# An antibody Fv against a Micromonospora immunity protein

## The starting design and how it sits

The starting design is an antibody Fv modelled against a contact-dependent growth inhibition system immunity protein from Micromonospora, possibly just one domain of it. All structures and effects on binding here are predictions, presumably reasonable guesses, and none is measured.

Target: MATIEQLERSVWPDPGSDASFLVTRCAHLRRKPLAEFTVEDLRMMLGQEIGVPALLPLAVQVLLRDPLVEGDYYPGDLLSNVLRLPD

Starting design: VH: QVQLVQSGAEMKKPGSSVKVSCKASGGTSNKYLLDWVRQAPGQGLEWMGGIISILGATKYAEKFQGRLTITADRATNTAYMELSSLRFEDTAIYYCARWQVYKGLPVPGAYWGQGTLVTVSS VL: DIVMTQSPLSLPVTPGEPASISCRSNQSLVRSNGNRYLNWYLQRPGQSPQVLIYFGSNRAPGVPDRFSGSGSGTDFTLKISRVEAEDVGVYYCMQILHTPYTFGPGTKVDIK

A model of the two together, with the target as the first chain:
């Protein structure tokens, strides 16, 4: 099962004990199998612009079923992060 | 402000196809959700389908599946709909309508094109 | 498909008076998050529709505070506290819970 770390062929250093929740969670998610990603995982990672080539197709399929799907924050929070992505 | 400019009115015969364009004003994001909505003369509004401009993913109302195609060209910030096998009942004004995020909530029909009259007659 | 109805279908009004439009759905438009997946649009004569109210009660930018949305579940109301001449047109509710998104049949507001 593919992970962002495998697809990018790049290993991030482990975050230090002082790292924020966001930094620690994103580092963890780079090693998570893509098939196991939740809506909130997609929302967070795309909001940080991490793993975009791998995650964007997954997010678009989720949004086709329901553009107003909600991660942890509000209806359409995943959609909002997708629409803010740079080119 | 965002302006959506649609192509001009069309006179079509039954069995033919029509393609309507919807171009966003300059400076407008090319990452969006856009719907096509039609309104037969003297009637209400009918959602036909929509597109996510990123990767061009589309969803159609079942009644239009098979004869409606929605596309988007991000380079020109222009969306299209094409409706085939036209019938007299397809006579309507066709609107494009973009979603916009208002206070963190995505809202369909935040911006609308001016509408394109398609008349199907023999 | 979610069926939307509106009442009344025609609403003659006197300027300065309040107006009230009802919208009903055949299934709840509220998700477990408490949000109401129902919008209101106005189509003035000869114009494209414009959004007035989103997610049950939020006014879109530029919409005057005389417009308010309320309700939950299957029953929603749009109120105009003091009707003005520019409020003439057809008001549509729209459910945004499930595709195909569906509109009510419209309520035509006209001056007496």

Numbering runs sequentially along each chain. Binder residues are marked HC (heavy chain) or LC (light chain), and unmarked ones belong to the target.

CDR-H2 lies against a greasy helical patch that includes Leu56, Val60, Leu63 and Leu64. CDR-H3 and the light chain surround Leu68 and Pro75 in the following loop. At the edges, LC Arg31 forms a salt bridge with Asp66, while HC Lys31 and HC Arg74 pair with Asp87.

## The central loop and the helices beside it

Mutating LC Tyr37 to Trp gives a much poorer predicted binder. The tyrosine in CDR-L1 rests on both Leu68 and Pro75, whereas tryptophan keeps only Pro75. The larger ring probably fits badly between them, so extra hydrophobic surface buys nothing.

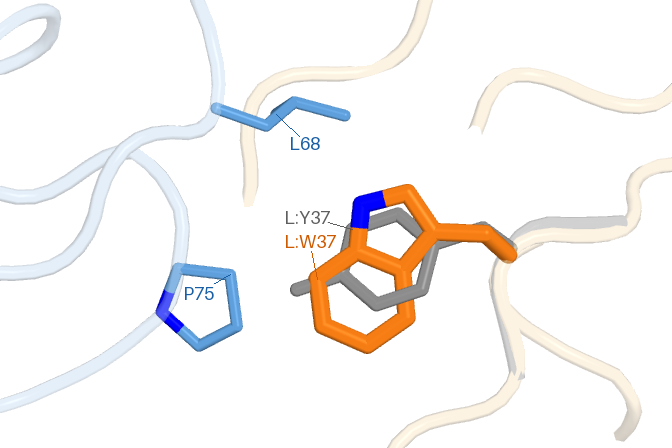
LC Tyr37 to Trp beside Leu68 and Pro75, with the old side chain gray, the new one orange and target residues blue. In every panel, a dashed line is a polar contact in that particular model; the discussion ignores those that don't recur across predictions.

With HC Tyr32 to Arg, computed binding drops sharply. This CDR-H1 tyrosine only grazes Leu83, and arginine finds no lasting partner. Some contacts appear elsewhere, including light-chain hydrogen bonds, but HC Leu33 loses Pro67, HC Ile52 loses Leu63 and HC Ile54 loses Leu56. The ring may therefore support the surrounding loops.

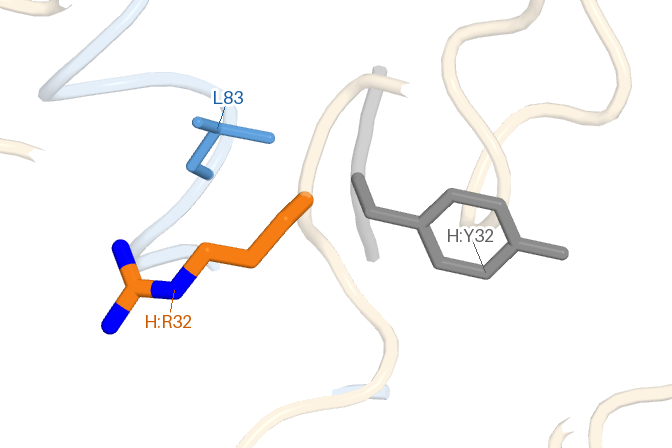
HC Tyr32 to Arg, shown with Leu83.

HC Ile52 to Lys brings a large predicted loss. Isoleucine sits against Leu63, and with lysine the complex cannot be placed reliably. No new contacts can be read, though burying a charge on this hydrophobic patch would plausibly be costly.

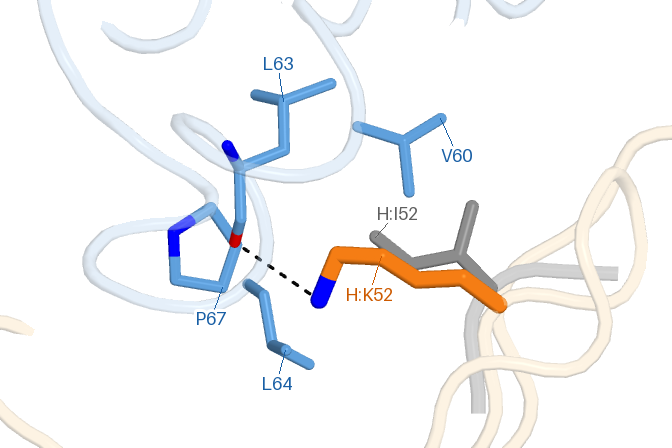
HC Ile52 to Lys, shown with Val60, Leu63, Leu64 and Pro67.

A design combining HC Lys31 to Asn, HC Ser53 to Ala, HC Ala57 to Leu and LC Arg31 to Ser is a poorer predicted binder. The pose shifts. HC Asn31 replaces none of the lysine's contacts with Leu83, Leu85 and Asp87, and LC Ser31 trades the Asp66 salt bridge for a hydrogen bond to Glu70. HC Leu57 adds Val60, but its CDR-H2 neighbours give up several helix contacts. HC position 53 makes no stable contact either way. The loss cannot be assigned to one mutation.

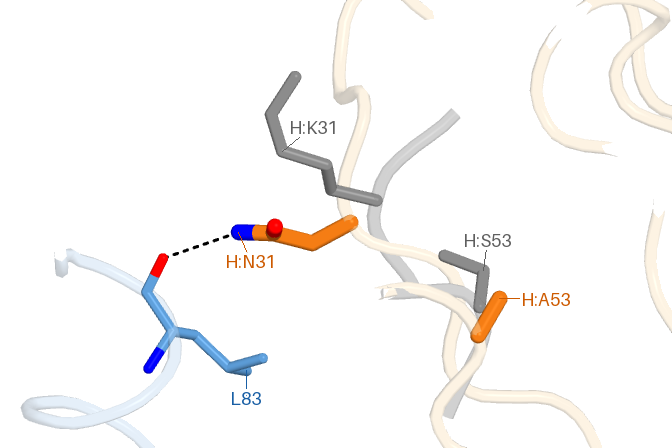
HC Lys31 to Asn and HC Ser53 to Ala with Leu83, the old binder overlaid on the new pose.

Computed binding stays about level with HC Ala57 to Val, HC Thr58 to Val and HC Val101 to Ser. HC Val57 reaches Val60 as well as Leu64, HC position 58 still only brushes Leu64, and HC Ser101 loses a faint contact with Ser80. Elsewhere, packing gains and losses appear to cancel.

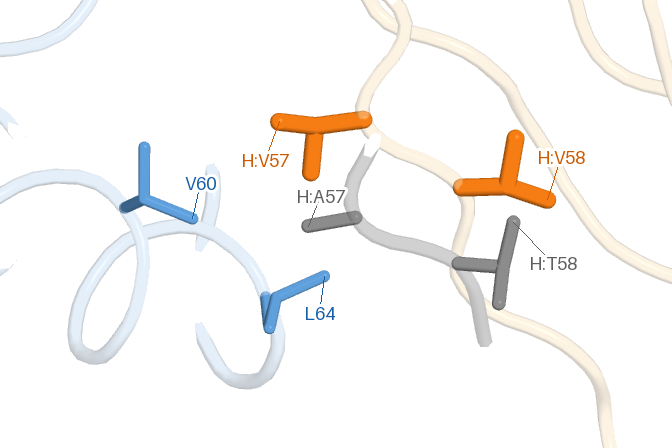
HC Ala57 to Val and HC Thr58 to Val, shown with Val60 and Leu64.

Together, HC Leu55 to Phe, HC Val101 to Ile and LC Arg31 to His send computed binding far down. The phenylalanine covers Leu56, Pro57 and Val60 just as leucine does, and the isoleucine meets Leu83. The histidine, however, loses the Asp66 salt bridge. That is the visible cost, although crowding by the larger side chains could also contribute.

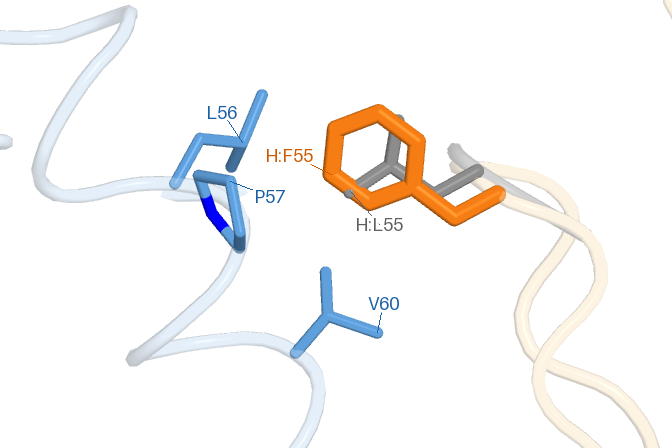
HC Leu55 to Phe, shown with Leu56, Pro57 and Val60.

The combination of HC Tyr32 to Arg, HC Leu55 to Asn and LC Arg31 to Gln is also a much poorer predicted binder, with no trustworthy pose. The HC Tyr32 mutation is already a large predicted loss alone. The others put an amide by the greasy helix and remove Asp66's charged partner, but their shares are unknown. The starting design remains the best design so far.

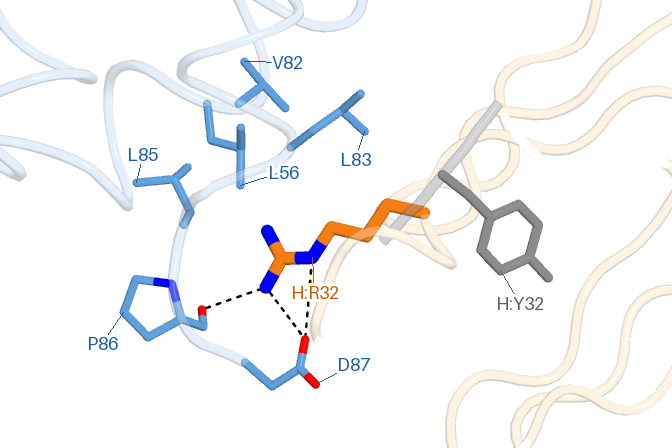
HC Tyr32 to Arg, shown with Leu56, Val82, Leu83 and Leu85.

## CDR-H3 and nearby positions

HC Leu105 to Ile yields a predicted gain and becomes the best design so far. Leucine lies against Pro75, while isoleucine only skims Tyr74, Pro75 and Ser80. The new contacts are nearby: the HC Gly104 backbone hydrogen-bonds to Ser80, and HC Trp99 reaches Leu79. Branching closer to the backbone may help CDR-H3 settle against the target.

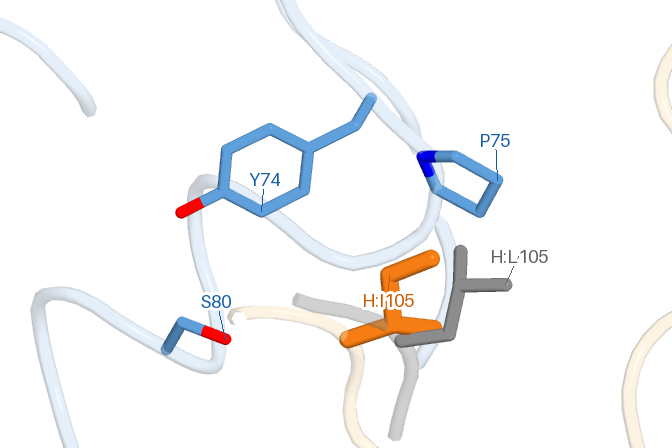
HC Leu105 to Ile, shown with Tyr74, Pro75 and Ser80.

Adding HC Val107 to Ile, LC Val30 to Leu, LC Leu38 to Val and LC Leu97 to Ser makes a better predicted binder, and all four are kept. None touches the target steadily, before or after. The HC Gly104 backbone gains a hydrogen bond to Tyr74, while HC Lys31 loses its bond to the Leu85 backbone. An indirect effect on loop shape is possible, but the contacts do not explain the gain.

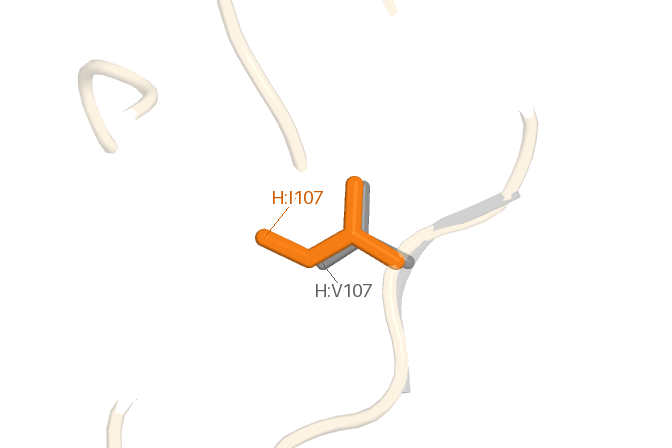
HC Val107 to Ile, with no target residue close enough to draw.

## The heavy-chain loops along the target's final helix and tail

Computed binding falls steeply with HC Leu33 to Asp. The leucine in CDR-H1 rests on Pro67. With aspartate the Fv adopts a different pose, where this side chain only grazes Tyr74, Ser80 and Arg84. A carboxylate is probably too costly to bury in the original nonpolar site.

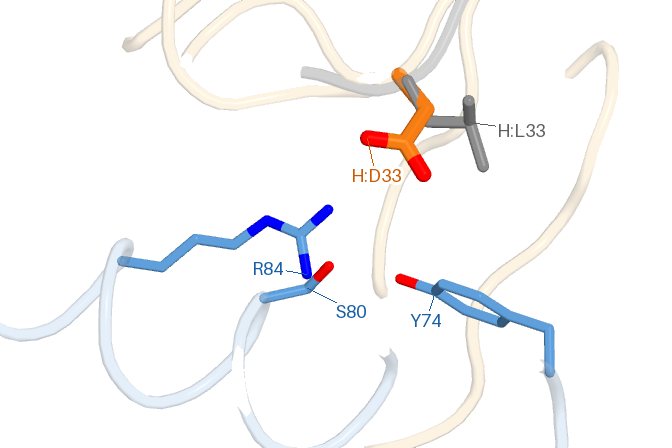
HC Leu33 to Asp with Tyr74, Ser80 and Arg84, the old binder overlaid on the new pose.

HC Lys31 to Asn, HC Leu55 to Ala and HC Thr58 to Ala together raise computed binding, giving a new best design so far. Asparagine gives up the Asp87 salt bridge but hydrogen-bonds to the backbone of Val82, Leu83 and Leu85, a natural role for an amide near a helix end. HC Ala55 keeps only Val60, and HC Ala58 still just brushes Leu64. HC Ile54 moves from Val82 to Leu85, and HC Leu33 regains Leu79.

The same asparagine finds no stable partner in the earlier combination, so its role depends on context. Smaller CDR-H2 side chains may let it approach here, but no single mutation can take the credit.

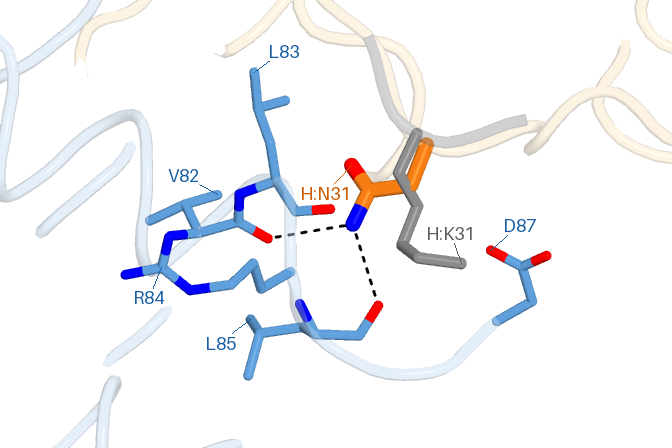
HC Lys31 to Asn, shown with Val82, Leu83, Leu85 and Asp87.

HC Ser29 to Thr leaves computed binding essentially unchanged and is not kept. Serine's marginal contact with Asp87 disappears, suggesting that this edge of CDR-H1 contributes little.

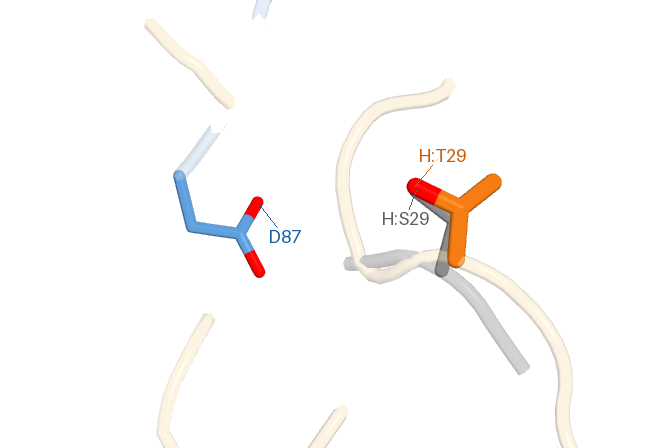
HC Ser29 to Thr, shown with Asp87.

A predicted loss follows HC Pro106 to Leu. Both side chains lie against Gly76 and Leu79, but HC Asn31 loses its hydrogen bonds to Val82 and Leu83, and HC Gly104 loses its bond to Ser80. Proline's compact, rigid ring probably holds CDR-H3 in a shape that allows those bonds.

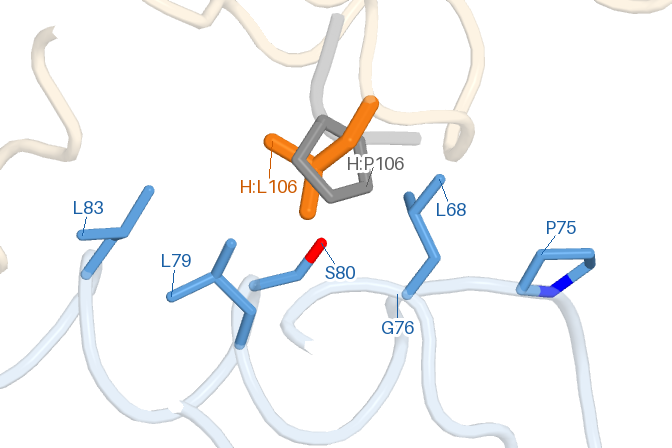
HC Pro106 to Leu, shown with Gly76, Leu79, Ser80 and Leu83.

With HC Val101 to Leu, predicted binding is about the same, and valine stays. Leucine keeps Ser80 and extends to Arg84, but the added contact seems to be worth little.

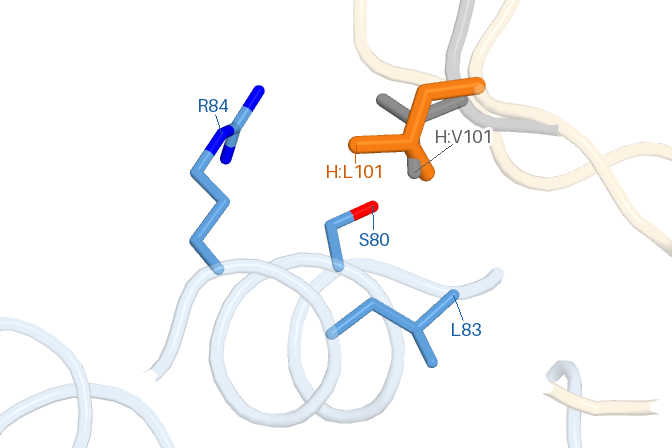
HC Val101 to Leu, shown with Ser80, Leu83 and Arg84.

Computed binding goes down with HC Ser29 to Thr, HC Leu33 to Pro and LC Tyr101 to Leu. HC Pro33 keeps Leu79 but swaps Pro67 for Leu83, and LC Leu101 loses a light touch on Pro67. Despite new contacts elsewhere, HC Asn31 loses its bonds to Val82 and Leu85, and HC Ile54 leaves Leu56. The threonine makes little difference alone, so suspicion falls on the other two, perhaps through proline distorting CDR-H1.

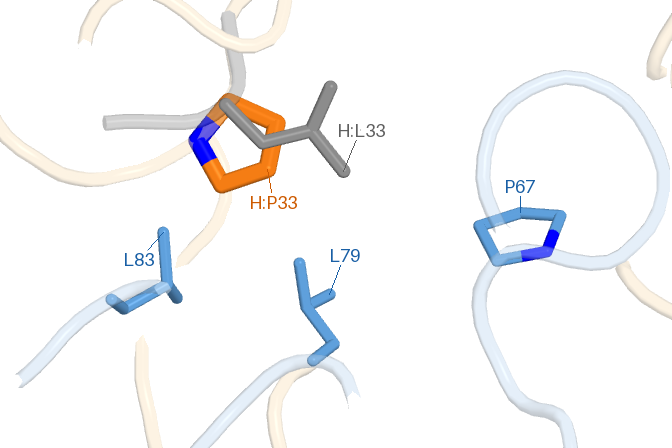
HC Leu33 to Pro, shown with Pro67, Leu79 and Leu83.

## The whole interface

The best design overall carries HC Asn31, Ala55, Ala58, Ile105 and Ile107, with LC Leu30, Val38 and Ser97. It is a far better predicted binder than the start, and its interface is modelled with confidence.

Final design: VH: QVQLVQSGAEMKKPGSSVKVSCKASGGTSNNYLLDWVRQAPGQGLEWMGGIISIAGAAKYAEKFQGRLTITADRATNTAYMELSSLRFEDTAIYYCARWQVYKGIPIPGAYWGQGTLVTVSS VL: DIVMTQSPLSLPVTPGEPASISCRSNQSLLRSNGNRYVNWYLQRPGQSPQVLIYFGSNRAPGVPDRFSGSGSGTDFTLKISRVEAEDVGVYYCMQISHTPYTFGPGTKVDIK

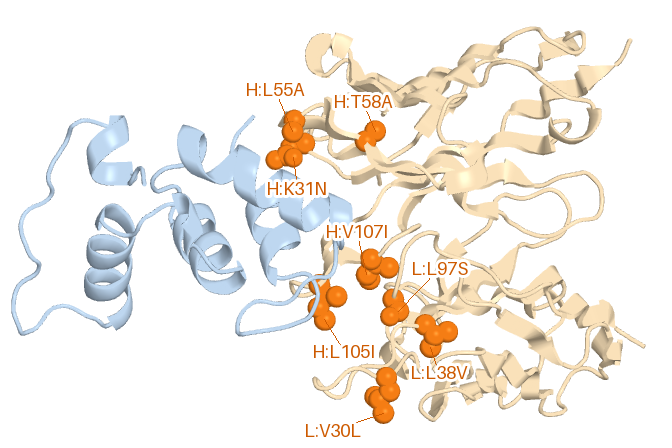
The final complex, with the target pale blue, the binder pale orange and side chains that differ from the start as orange spheres.

The predictions favor a closely fitted hydrophobic centre: HC Ile52 on Leu63, HC Leu33 and HC Trp99 on Pro67 and Leu79, and LC Tyr37 and LC Phe55 on Leu68 and Pro75. They also favor residues that seem to shape the loops, namely HC Tyr32, HC Ile105 and HC Pro106, with the HC Gly104 backbone bonding to Tyr74 and Ser80.

At the edges, the preferred design places an amide at HC position 31 against the backbone around Leu83, accompanied by alanines at HC positions 55 and 58. It retains LC Arg31 opposite Asp66. Every design replacing that arginine is a predicted loss, though none changes it alone.

The predictions argue against charges at HC positions 32, 33 and 52, a larger ring at LC position 37, and replacing HC Pro106 with leucine. Extra bulk at HC positions 57 and 101 shows no computed benefit.